The surface this binder covers is a patch of neighbouring β-strands with a greasy middle and a charged rim. I85, I99 and F123 of the target supply the hydrophobic centre. Around them sit R83, R95 and K119, all positively charged, along with D97 and the small polar residues S121 and S122. A helix brings R153 to one edge. A binder here has to bury flat, nonpolar side chains in the middle and answer the charge around them.

The target is a secreted (periplasmic) protein from Roseobacteraceae, and the chain modelled may be only one domain of it.

Target sequence: MSSYNRRLFLLSAAALGVPLSGCGFEPVYGPNGAASGLLNKVLVDEPKARESFLLVRELEDRLGRPTAGADYGLSLALQLNERSIGRTVAQVTNRFDVIGSATYALRDLDTKEVRSSGKVSSFTSYSASGSTVSELAAQQDAYERLMVILADRIVVELQAAEVARAS

The binder is a nanobody, a single antibody domain with three variable loops (CDR1, CDR2 and CDR3) on a conserved framework. Residues are numbered sequentially along each chain.

Starting binder sequence: QVQLVESGGGLVQAGDSLRLSCAASGRTFSTFAMGWFRQAPGKERERVASIFTRDGSTDYADSVKGRFTISRDNAKRTLYLQMNTLKPEDTAVYYCAAIDDDGDYYWGQGTQVTVSS

Computed backbone of the complex, before any changes:
């Protein structure tokens, strides 16, 4: 009856009138978060290319910046492609996919060993049918949204690896 | 060289389910990602769902999250799109696509899905 006990436990948490608006959702770095050991302890490596600056910023926003020295370093390799994916009846190219992959490795700075690693990928899209200014704005917005998605996925993967390690 | 053939389209009622199939031909099913796109008359083609070859992770357009599921069967070299709770706004030609390691897209011929209210 382990599945019954687990499901009853999750439901019974609501019996305390838990004000948790997410009903069992916790922030990655909340008091009971398994990844709390990463907050303010990860030094994200400096971006090597202009396109990875946004990804580094999004990751720093989520992981915090170490103030008294980092326990871990986070390495990143970003690959980006952009391709036309659609046309109107008039066959004008109007829509683009932005394809992104980020390879990451979390390193223990004391032992130099890789603590966890992986690769995350996603898409965003934008339409290019306006002036040069509006097209550039839409393109920039698509790249920014992609970096948010990739950063979120990296943090989820780092969190999952920490949970697995604690088991 | 990837060649893609969609099937499974048709006319259905709102609320119904439909499963699209995309058969990939060739001896190597070696792509970076595969996906389903759709295009209604006079509209831009839009991404519906994608699946990445390396880890099987998936992405969905917001308009189909929770209703559509992309999957692949590597043994049959087939990509699927399970479409549940269909709405009239899902009416479109649905295209299978493969994306190679260079980021180039390869498209199928498309299959029509029509959802009547």
């Amino acid at each position: 009856m382990s599945s019954y006990n687990r499901r009853l436990f999750l439901l019974s948490a609501a019996a305390l009138g838990v004000p948790l608006s997410g009903c069992g959702f916790e922030p990655v770095y909340g008091p009971n978060g398994a990844a709390s050991g990463l907050l303010n302890k990860v030094l994200v490596d400096e971006p090597k290319a202009r396109e990875s600056f946004l990804l580094v910023r999004e990751l720093e926003d989520r992981l915090g910046r170490p103030t008294a020295g980092a326990d871990y370093g986070l390495s990143l390799a970003l690959q980006l492609n952009e391709r036309s994916i659609g046309r109107t009846v008039a066959q004008v190219t109007n829509r683009f996919d932005v394809i992104g992959s980020a390879t990451y490795a979390l390193r223990d700075l004391d032992t130099k060993e890789v603590r966890s690693s992986g690769k995350v990928s996603s898409f965003t899209s934008y339409s290019a049918s306006g002036s040069t200014v509006s097209e550039l704005a839409a393109q920039q917005d698509a790249y920014e949204r992609l970096m948010v998605i990739l950063a979120d996925r990296i943090v989820v993967e780092l969190q999952a690896a920490e949970v697995a390690r604690a088991s | 060289q990837v060649q893609l053939v969609e099937s499974g389209g048709g006319l259905v009622q709102a609320g119904d389910s439909l499963r699209l199939s995309c058969a990939a031909s060739g001896r190597t099913f070696s792509t970076f990602a595969m996906g389903w796109f759709r295009q209604a008359p006079g509209k831009e083609r839009e991404r519906v769902a994608s699946i990445f070859t390396r880890d099987g992770s998936t992405d969905y357009a917001d308009s189909v999250k929770g209703r559509f599921t992309i999957s692949r069967d590597n043994a049959k070299r087939t990509l699927y799109l399970q479409m549940n709770t269909l709405k009239p706004e899902d009416t479109a030609v649905y295209y299978c696509a493969a994306i190679d390691d260079d980021g180039d897209y390869y498209w199928g011929q498309g299959t029509q899905v029509t959802v009547s209210s």

Every structure and every outcome described here was computed by a model, and none was measured in an experiment.

In the starting pose, F32 in CDR1 lay against the target's I99, and F52 in CDR2 covered S121, S122 and F123. In CDR3, the binder's own I99 met F123, while Y105 spread over R83, I85, D97 and I99 and hydrogen-bonded to D97. The framework helped too: F37, R45 and W107 rested on I85, R47 lay on F123, and E44 formed a salt bridge with R95. Each candidate below was built on the best design so far, and its substitutions were carried forward only if binding was predicted to improve.

The first candidate made the substitution S50→G in CDR2. S50 was a small residue lying against the target's F123. Predicted affinity for the target, with the starting design as reference, decreased, so S50 was kept. The model could not place the altered binder with confidence, so there were no new contacts to read. Glycine has no side chain to offer F123 and makes a loop more flexible, and either may have contributed.

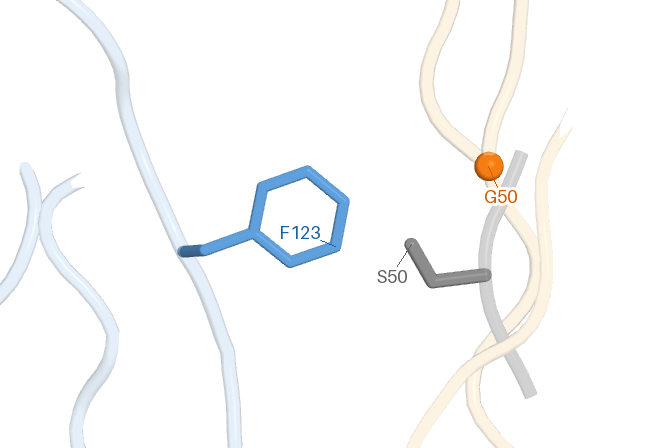
S50→G in close-up, with the old side chain in gray, the new one in orange and the target's F123 in blue. Here and below, any dashes link polar atoms that lie close in one sampled model; a bond that most other predictions lack is treated as absent in the text.

Next came I99→F in CDR3, where the binder's I99 also packed against the target's F123. When introduced into this binder, the substitution was predicted to impair binding, and the starting design remained the best. No trustworthy placement emerged for F99. Phenylalanine is also hydrophobic, so greasiness was not what changed; its larger ring may simply have fitted poorly in the space isoleucine had filled.

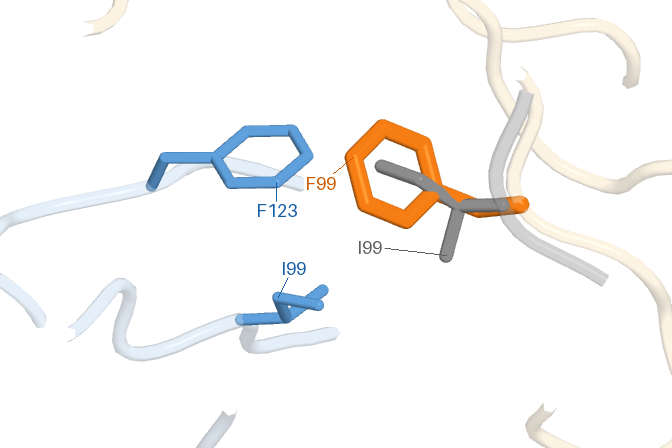
I99→F laid onto the earlier design's pose, with I99 and F123 of the target.

The following candidate carried D55→A in CDR2. D55 sat at the edge of the interface, only just reaching the target's K119. Our model estimated that the substitution strongly diminished binding, and D55 stayed. The pose of the variant was uncertain. Alanine removes a negative charge close to a lysine, which may be part of the reason, but so slight a contact does not account for so large a drop.

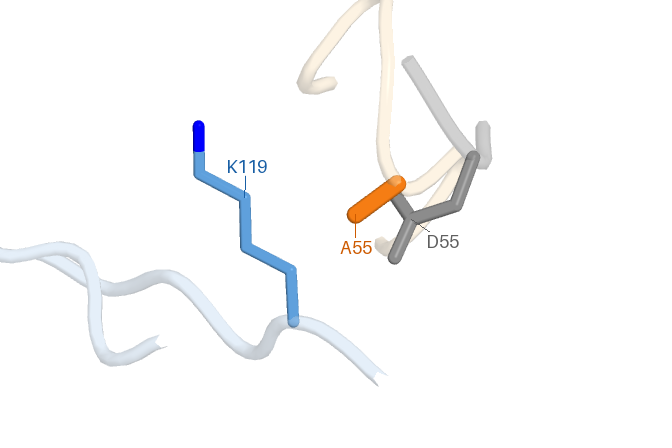
D55→A laid onto the earlier design's pose, near the target's K119.

Two substitutions were then made together: T58→W in CDR2, where T58 made marginal contact with the target's R153, and I99→R in CDR3, where the binder's I99 packed on F123. Against the target, the pair made for a much worse binder by prediction, and neither was kept. The model settled on no reliable pose. Arginine puts a positive charge where a nonpolar side chain had met an aromatic ring, a likely penalty, though the share owed to T58→W cannot be separated.

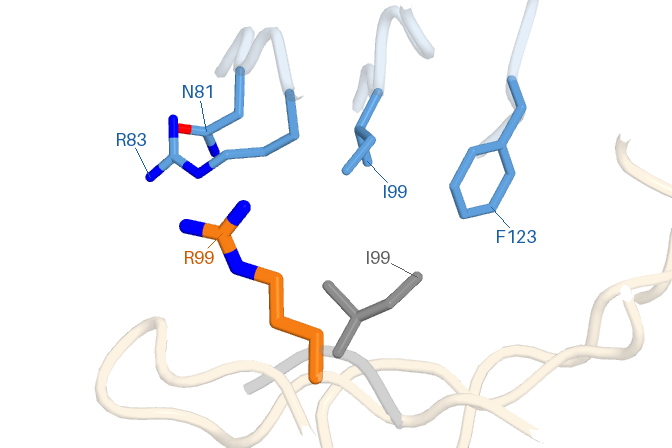
I99→R laid onto the earlier design's pose, with N81, R83, I99 and F123 of the target.

Another paired candidate combined F32→Y in CDR1 with F52→M in CDR2. F32 had packed on the target's I99, and F52 on S121, S122 and F123. The predicted interface was likely far worse than that of the best design so far, which was still the starting one. Neither new residue could be assigned dependable contacts. Tyrosine adds a polar hydroxyl to a ring that faced isoleucine, and methionine gives up aromaticity beside F123; either change, or both, could have mattered.

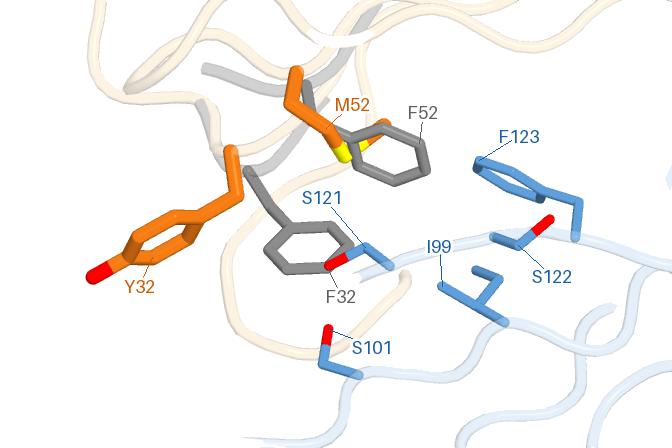
F32→Y and F52→M laid onto the earlier design's pose, with I99, S101, S121, S122 and F123 of the target.

Attention moved to the tip of CDR3 with D102→W and D104→Q. D102 hydrogen-bonded to the target's R83 through its backbone, and D104 formed a salt bridge with the same arginine. By prediction, the combination was likely a setback, and both aspartates were retained. The variant's placement was not well determined. Because D102 made its contact through the backbone, losing its side chain is not an obvious cause; the bulk of tryptophan may have disturbed the loop, but the effect of D104→Q is mixed in.

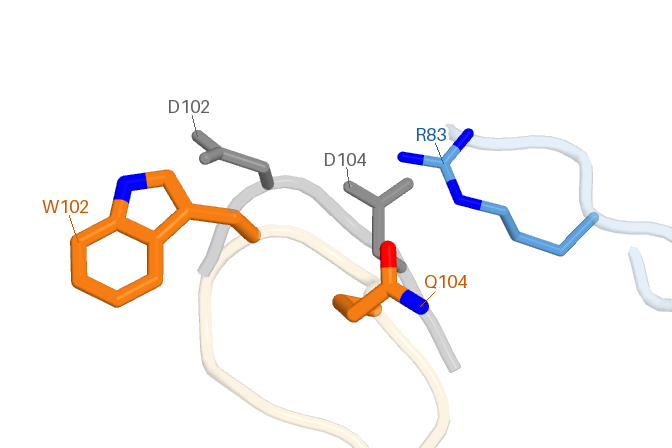
D102→W and D104→Q at the tip of CDR3, with the target's R83.

S50 was then revisited with S50→N, again starting from a serine packed on F123. Predicted affinity, measured against the best design so far, decreased sharply, and the serine was kept. No firm pose was available to show where N50 went. Asparagine is polar like serine but larger, so crowding beside F123 is a plausible reason.

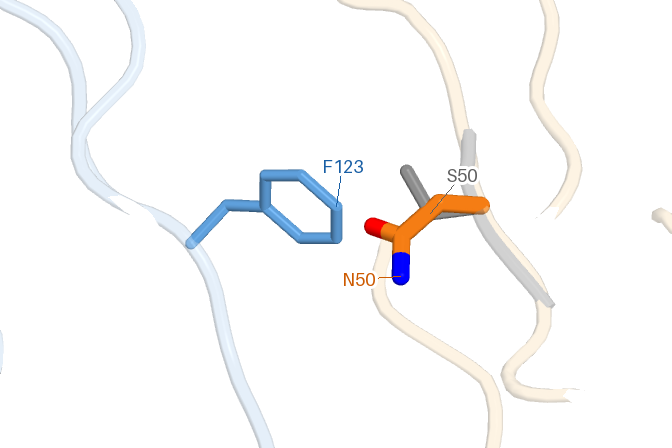
S50→N laid onto the earlier design's pose, with the target's F123.

The next candidate reversed a charge in CDR2 with D59→R. D59 hydrogen-bonded to the target's S122 and formed a salt bridge with R153. When introduced into this binder, the substitution was predicted to impair binding, and D59 remained. The model gave no secure position for R59. Arginine cannot pair with R153 as aspartate did, and two positive charges close together would be expected to repel.

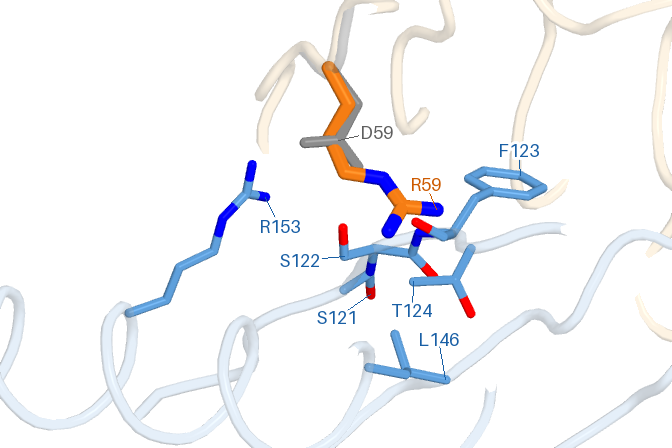
D59→R laid onto the earlier design's pose, with S121, S122, F123, T124, L146 and R153 of the target.

A milder change at the same CDR2 serine followed: S50→T, still at the contact with F123. Our model estimated that it diminished binding, so the starting design stayed in place. Contacts for T50 could not be assigned with confidence. Threonine keeps the hydroxyl and adds only a methyl group, which suggests that there was little spare room here.

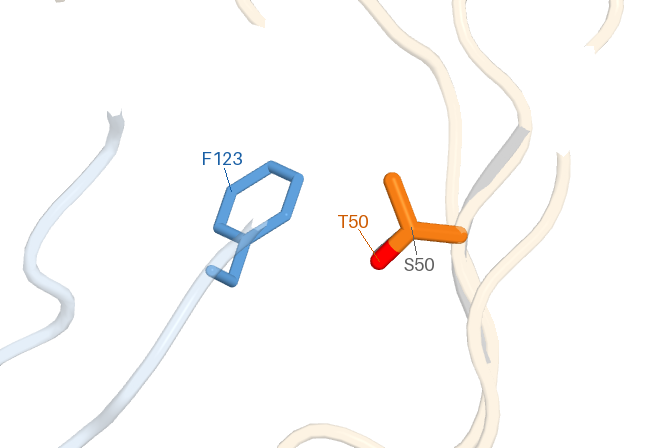
S50→T laid onto the earlier design's pose, with the target's F123.

F52→W in CDR2 and Y105→K in CDR3 were tested as a pair. F52 covered S121, S122 and F123, while Y105 lay over R83, I85, D97 and I99 and hydrogen-bonded to D97. Against the target, this made for a much worse binder by prediction, and neither substitution was carried forward. The interface could not be modelled reliably. Lysine replaces an aromatic ring with a flexible charged chain, and that charge matches R83's, a likely cost, though the larger ring at position 52 may have contributed.

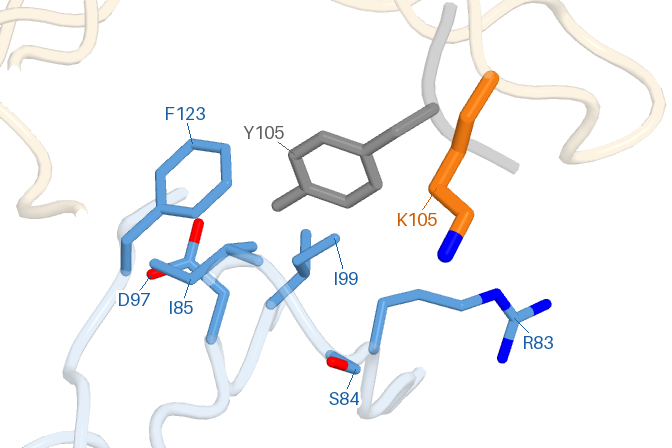
Y105→K laid onto the earlier design's pose, with R83, S84, I85, D97, I99 and F123 of the target.

The CDR3 tip was tried again with D102→P and D104→Q. As before, D102 offered a backbone hydrogen bond to the target's R83 and D104 a salt bridge to it. The predicted interface was likely worse than that of the best design so far, and the aspartates stayed. The variant had no well-defined pose. Proline stiffens the backbone, which could hinder a contact made by the backbone itself, but the simultaneous change at D104 prevents a clean assignment.

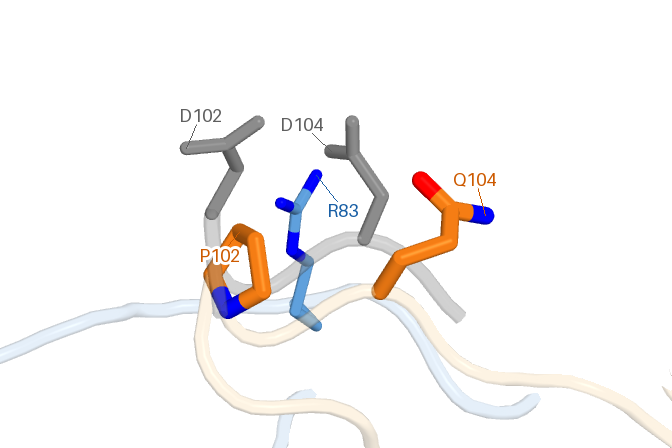
D102→P and D104→Q at the tip of CDR3, with the target's R83.

The next substitution, F29→S in CDR1, fell outside the interface: F29 had no steady contact with the target. By prediction it was likely a large improvement, and it became the best design so far. S29 did not touch the target either. Elsewhere, F32 now also packed on S122, R54 formed a salt bridge with E157, and the backbone of D101 hydrogen-bonded to S101. In exchange, E44 lost its hydrogen bond to S127, R45 its packing on I85, and S50 its packing on F123. The benefit was therefore probably indirect, and the contacts do not show how a small polar residue at position 29 produced it.

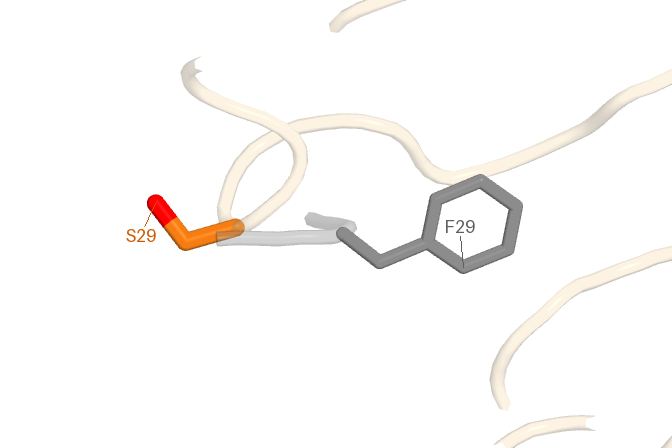
F29→S with the old binder laid onto the new pose; no target residue lies close enough to be drawn.

Building on F29→S, the following candidate joined R54→Y in CDR2 with Y105→S in CDR3. R54 held the salt bridge with the target's E157, and Y105 still covered R83, I85, D97 and I99 while hydrogen-bonding to D97. Predicted affinity, relative to the F29→S design, decreased sharply, and both residues were restored. No credible pose was found. Tyrosine cannot replace the charge of R54, and serine is too small to cover what Y105 covered; the two losses cannot be weighed separately.

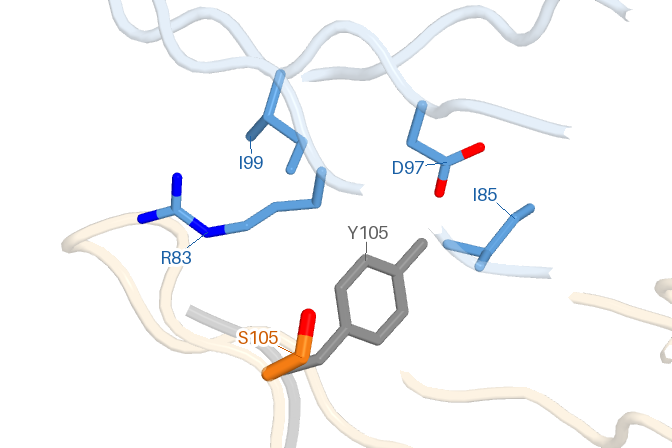
Y105→S laid onto the earlier design's pose, with R83, I85, D97 and I99 of the target.

A33→N in CDR1 came next, on the same background. A33 made only a glancing contact with the target's F123. When introduced into this binder, the substitution was predicted to impair binding severely, and the F29→S design was kept. The position of N33 was left unresolved. Asparagine is larger and more polar than alanine, which may have sat badly in this background.

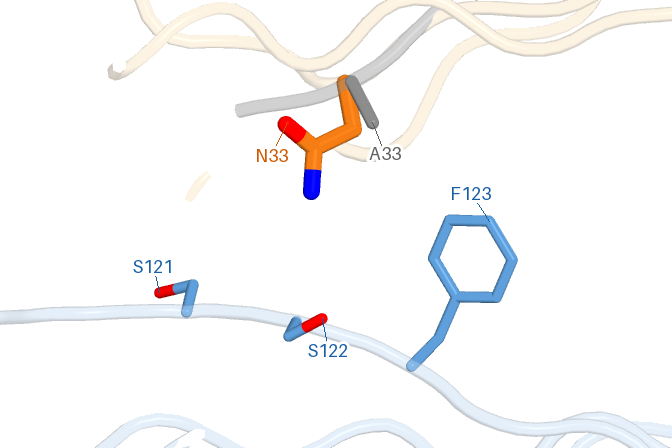
A33→N laid onto the earlier design's pose, with S121, S122 and F123 of the target.

Position 50 was tried once more with S50→L, S50 now being only lightly in touch with F123. Our model estimated that the substitution greatly diminished binding, so S50 stayed. The binder was placed differently on the target, and L50 had no steady contact with it. A larger hydrophobic side chain evidently did not gain a hold on F123, and its bulk may have helped to displace the binder.

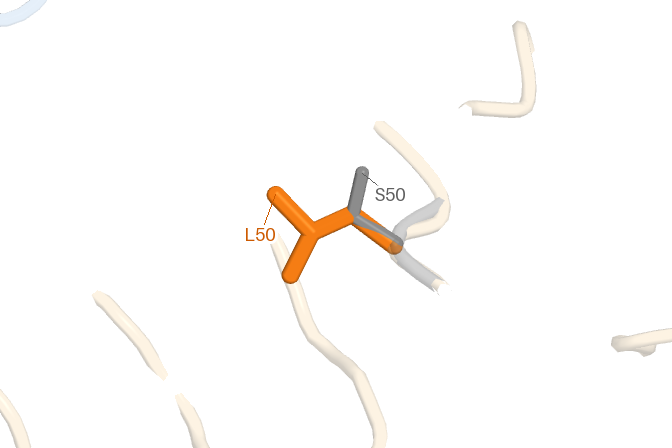
S50→L with the old binder laid onto the new pose; no target residue lies close enough to be drawn.

T31→I in CDR1 was another change away from the interface, since T31 had no steady contact with the target. Against the target, it made for a better binder by prediction, and it joined F29→S in the best design so far. I31 did not reach the target either, and no contact elsewhere accounted for the gain, so the reason remains open.

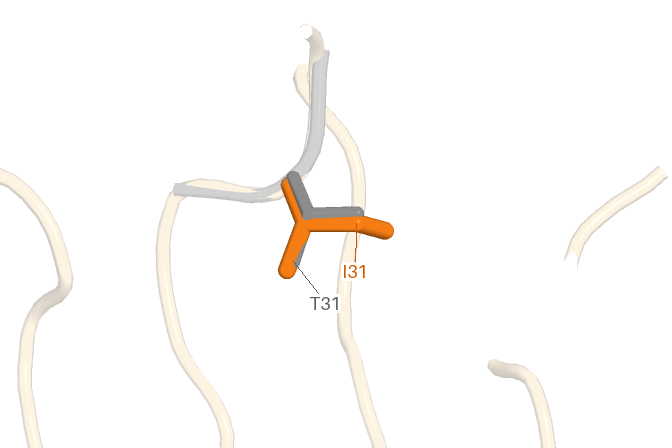
T31→I in CDR1; no target residue lies close enough to be drawn.

On that background, A33→N returned, this time together with D104→S in CDR3. A33 packed on the target's F123, and D104 formed its salt bridge with R83. The predicted interface was likely better than that of the best design so far, and both substitutions were kept. N33 still packed on F123, whereas S104 only grazed R83. D101 gained a salt bridge with K119 but lost a hydrogen bond to S121, and F32 no longer packed on F123. The new charge pairing at K119 may have offset the one lost at R83, but the pair cannot be divided into separate contributions.

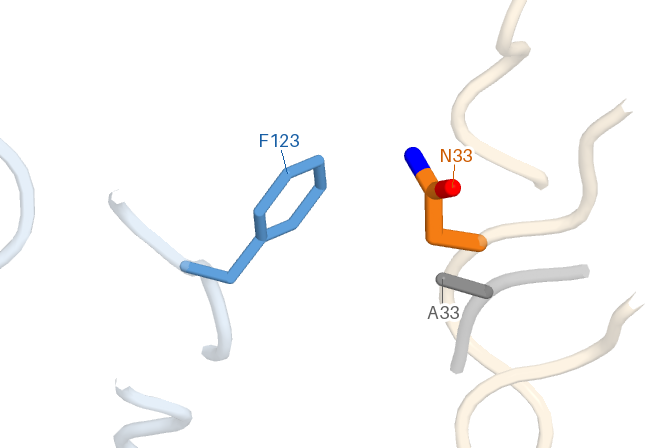
A33→N in CDR1, with the target's F123.

The best design overall was therefore the one carrying F29→S, T31→I, A33→N and D104→S, predicted to bind far better than the starting nanobody.

Final binder sequence: QVQLVESGGGLVQAGDSLRLSCAASGRTSSIFNMGWFRQAPGKERERVASIFTRDGSTDYADSVKGRFTISRDNAKRTLYLQMNTLKPEDTAVYYCAAIDDDGSYYWGQGTQVTVSS

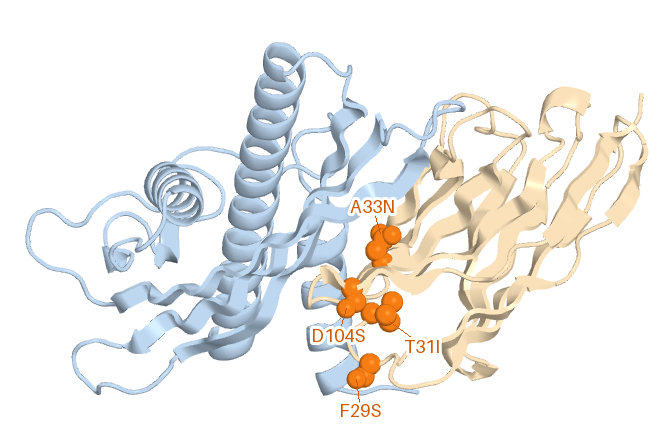
The whole final complex, with the target in pale blue, the binder in pale orange and the side chains that differ from the start as orange spheres.

For this target, the predictions favored a binder that kept its hydrophobic centre intact. Position 99 called for isoleucine against F123; both a larger ring and a positive charge there went with losses, although the charge was tested only alongside another change. Y105 appeared to need its broad aromatic ring and its hydrogen bond to D97, and F32 and F52 looked best left as phenylalanine, but all three were altered only in pairs, so that advice is less certain. Position 50 favored serine itself: glycine, threonine, asparagine and leucine all lost ground.

Around the rim, the predictions favored matched charge. D59 should stay negative, since arginine there fared worse opposite R153, although this contact was not among the main ones in the final pose. D55 also deserved to be kept, for reasons its faint contact only partly explains. In the final model, E44 paired with R95, R54 with E157, and D101 with K119. The salt bridge from D104 to R83 seemed dispensable, at least in company with A33→N, whereas glutamine at 104 appeared only in candidates that also changed D102 and lost. D102 and G103 reached the target through their backbones, so bulky or rigid residues at 102 are best avoided, with the caution that they were never tested alone.

Finally, CDR1 rewarded changes that never touched the target, serine at 29 and isoleucine at 31. Asparagine at 33 depended on its setting: it was predicted to be harmful alone on the F29→S design, yet was part of a gain once T31→I was present and D104→S came with it. A substitution that fails in one background may therefore merit another look in a later one.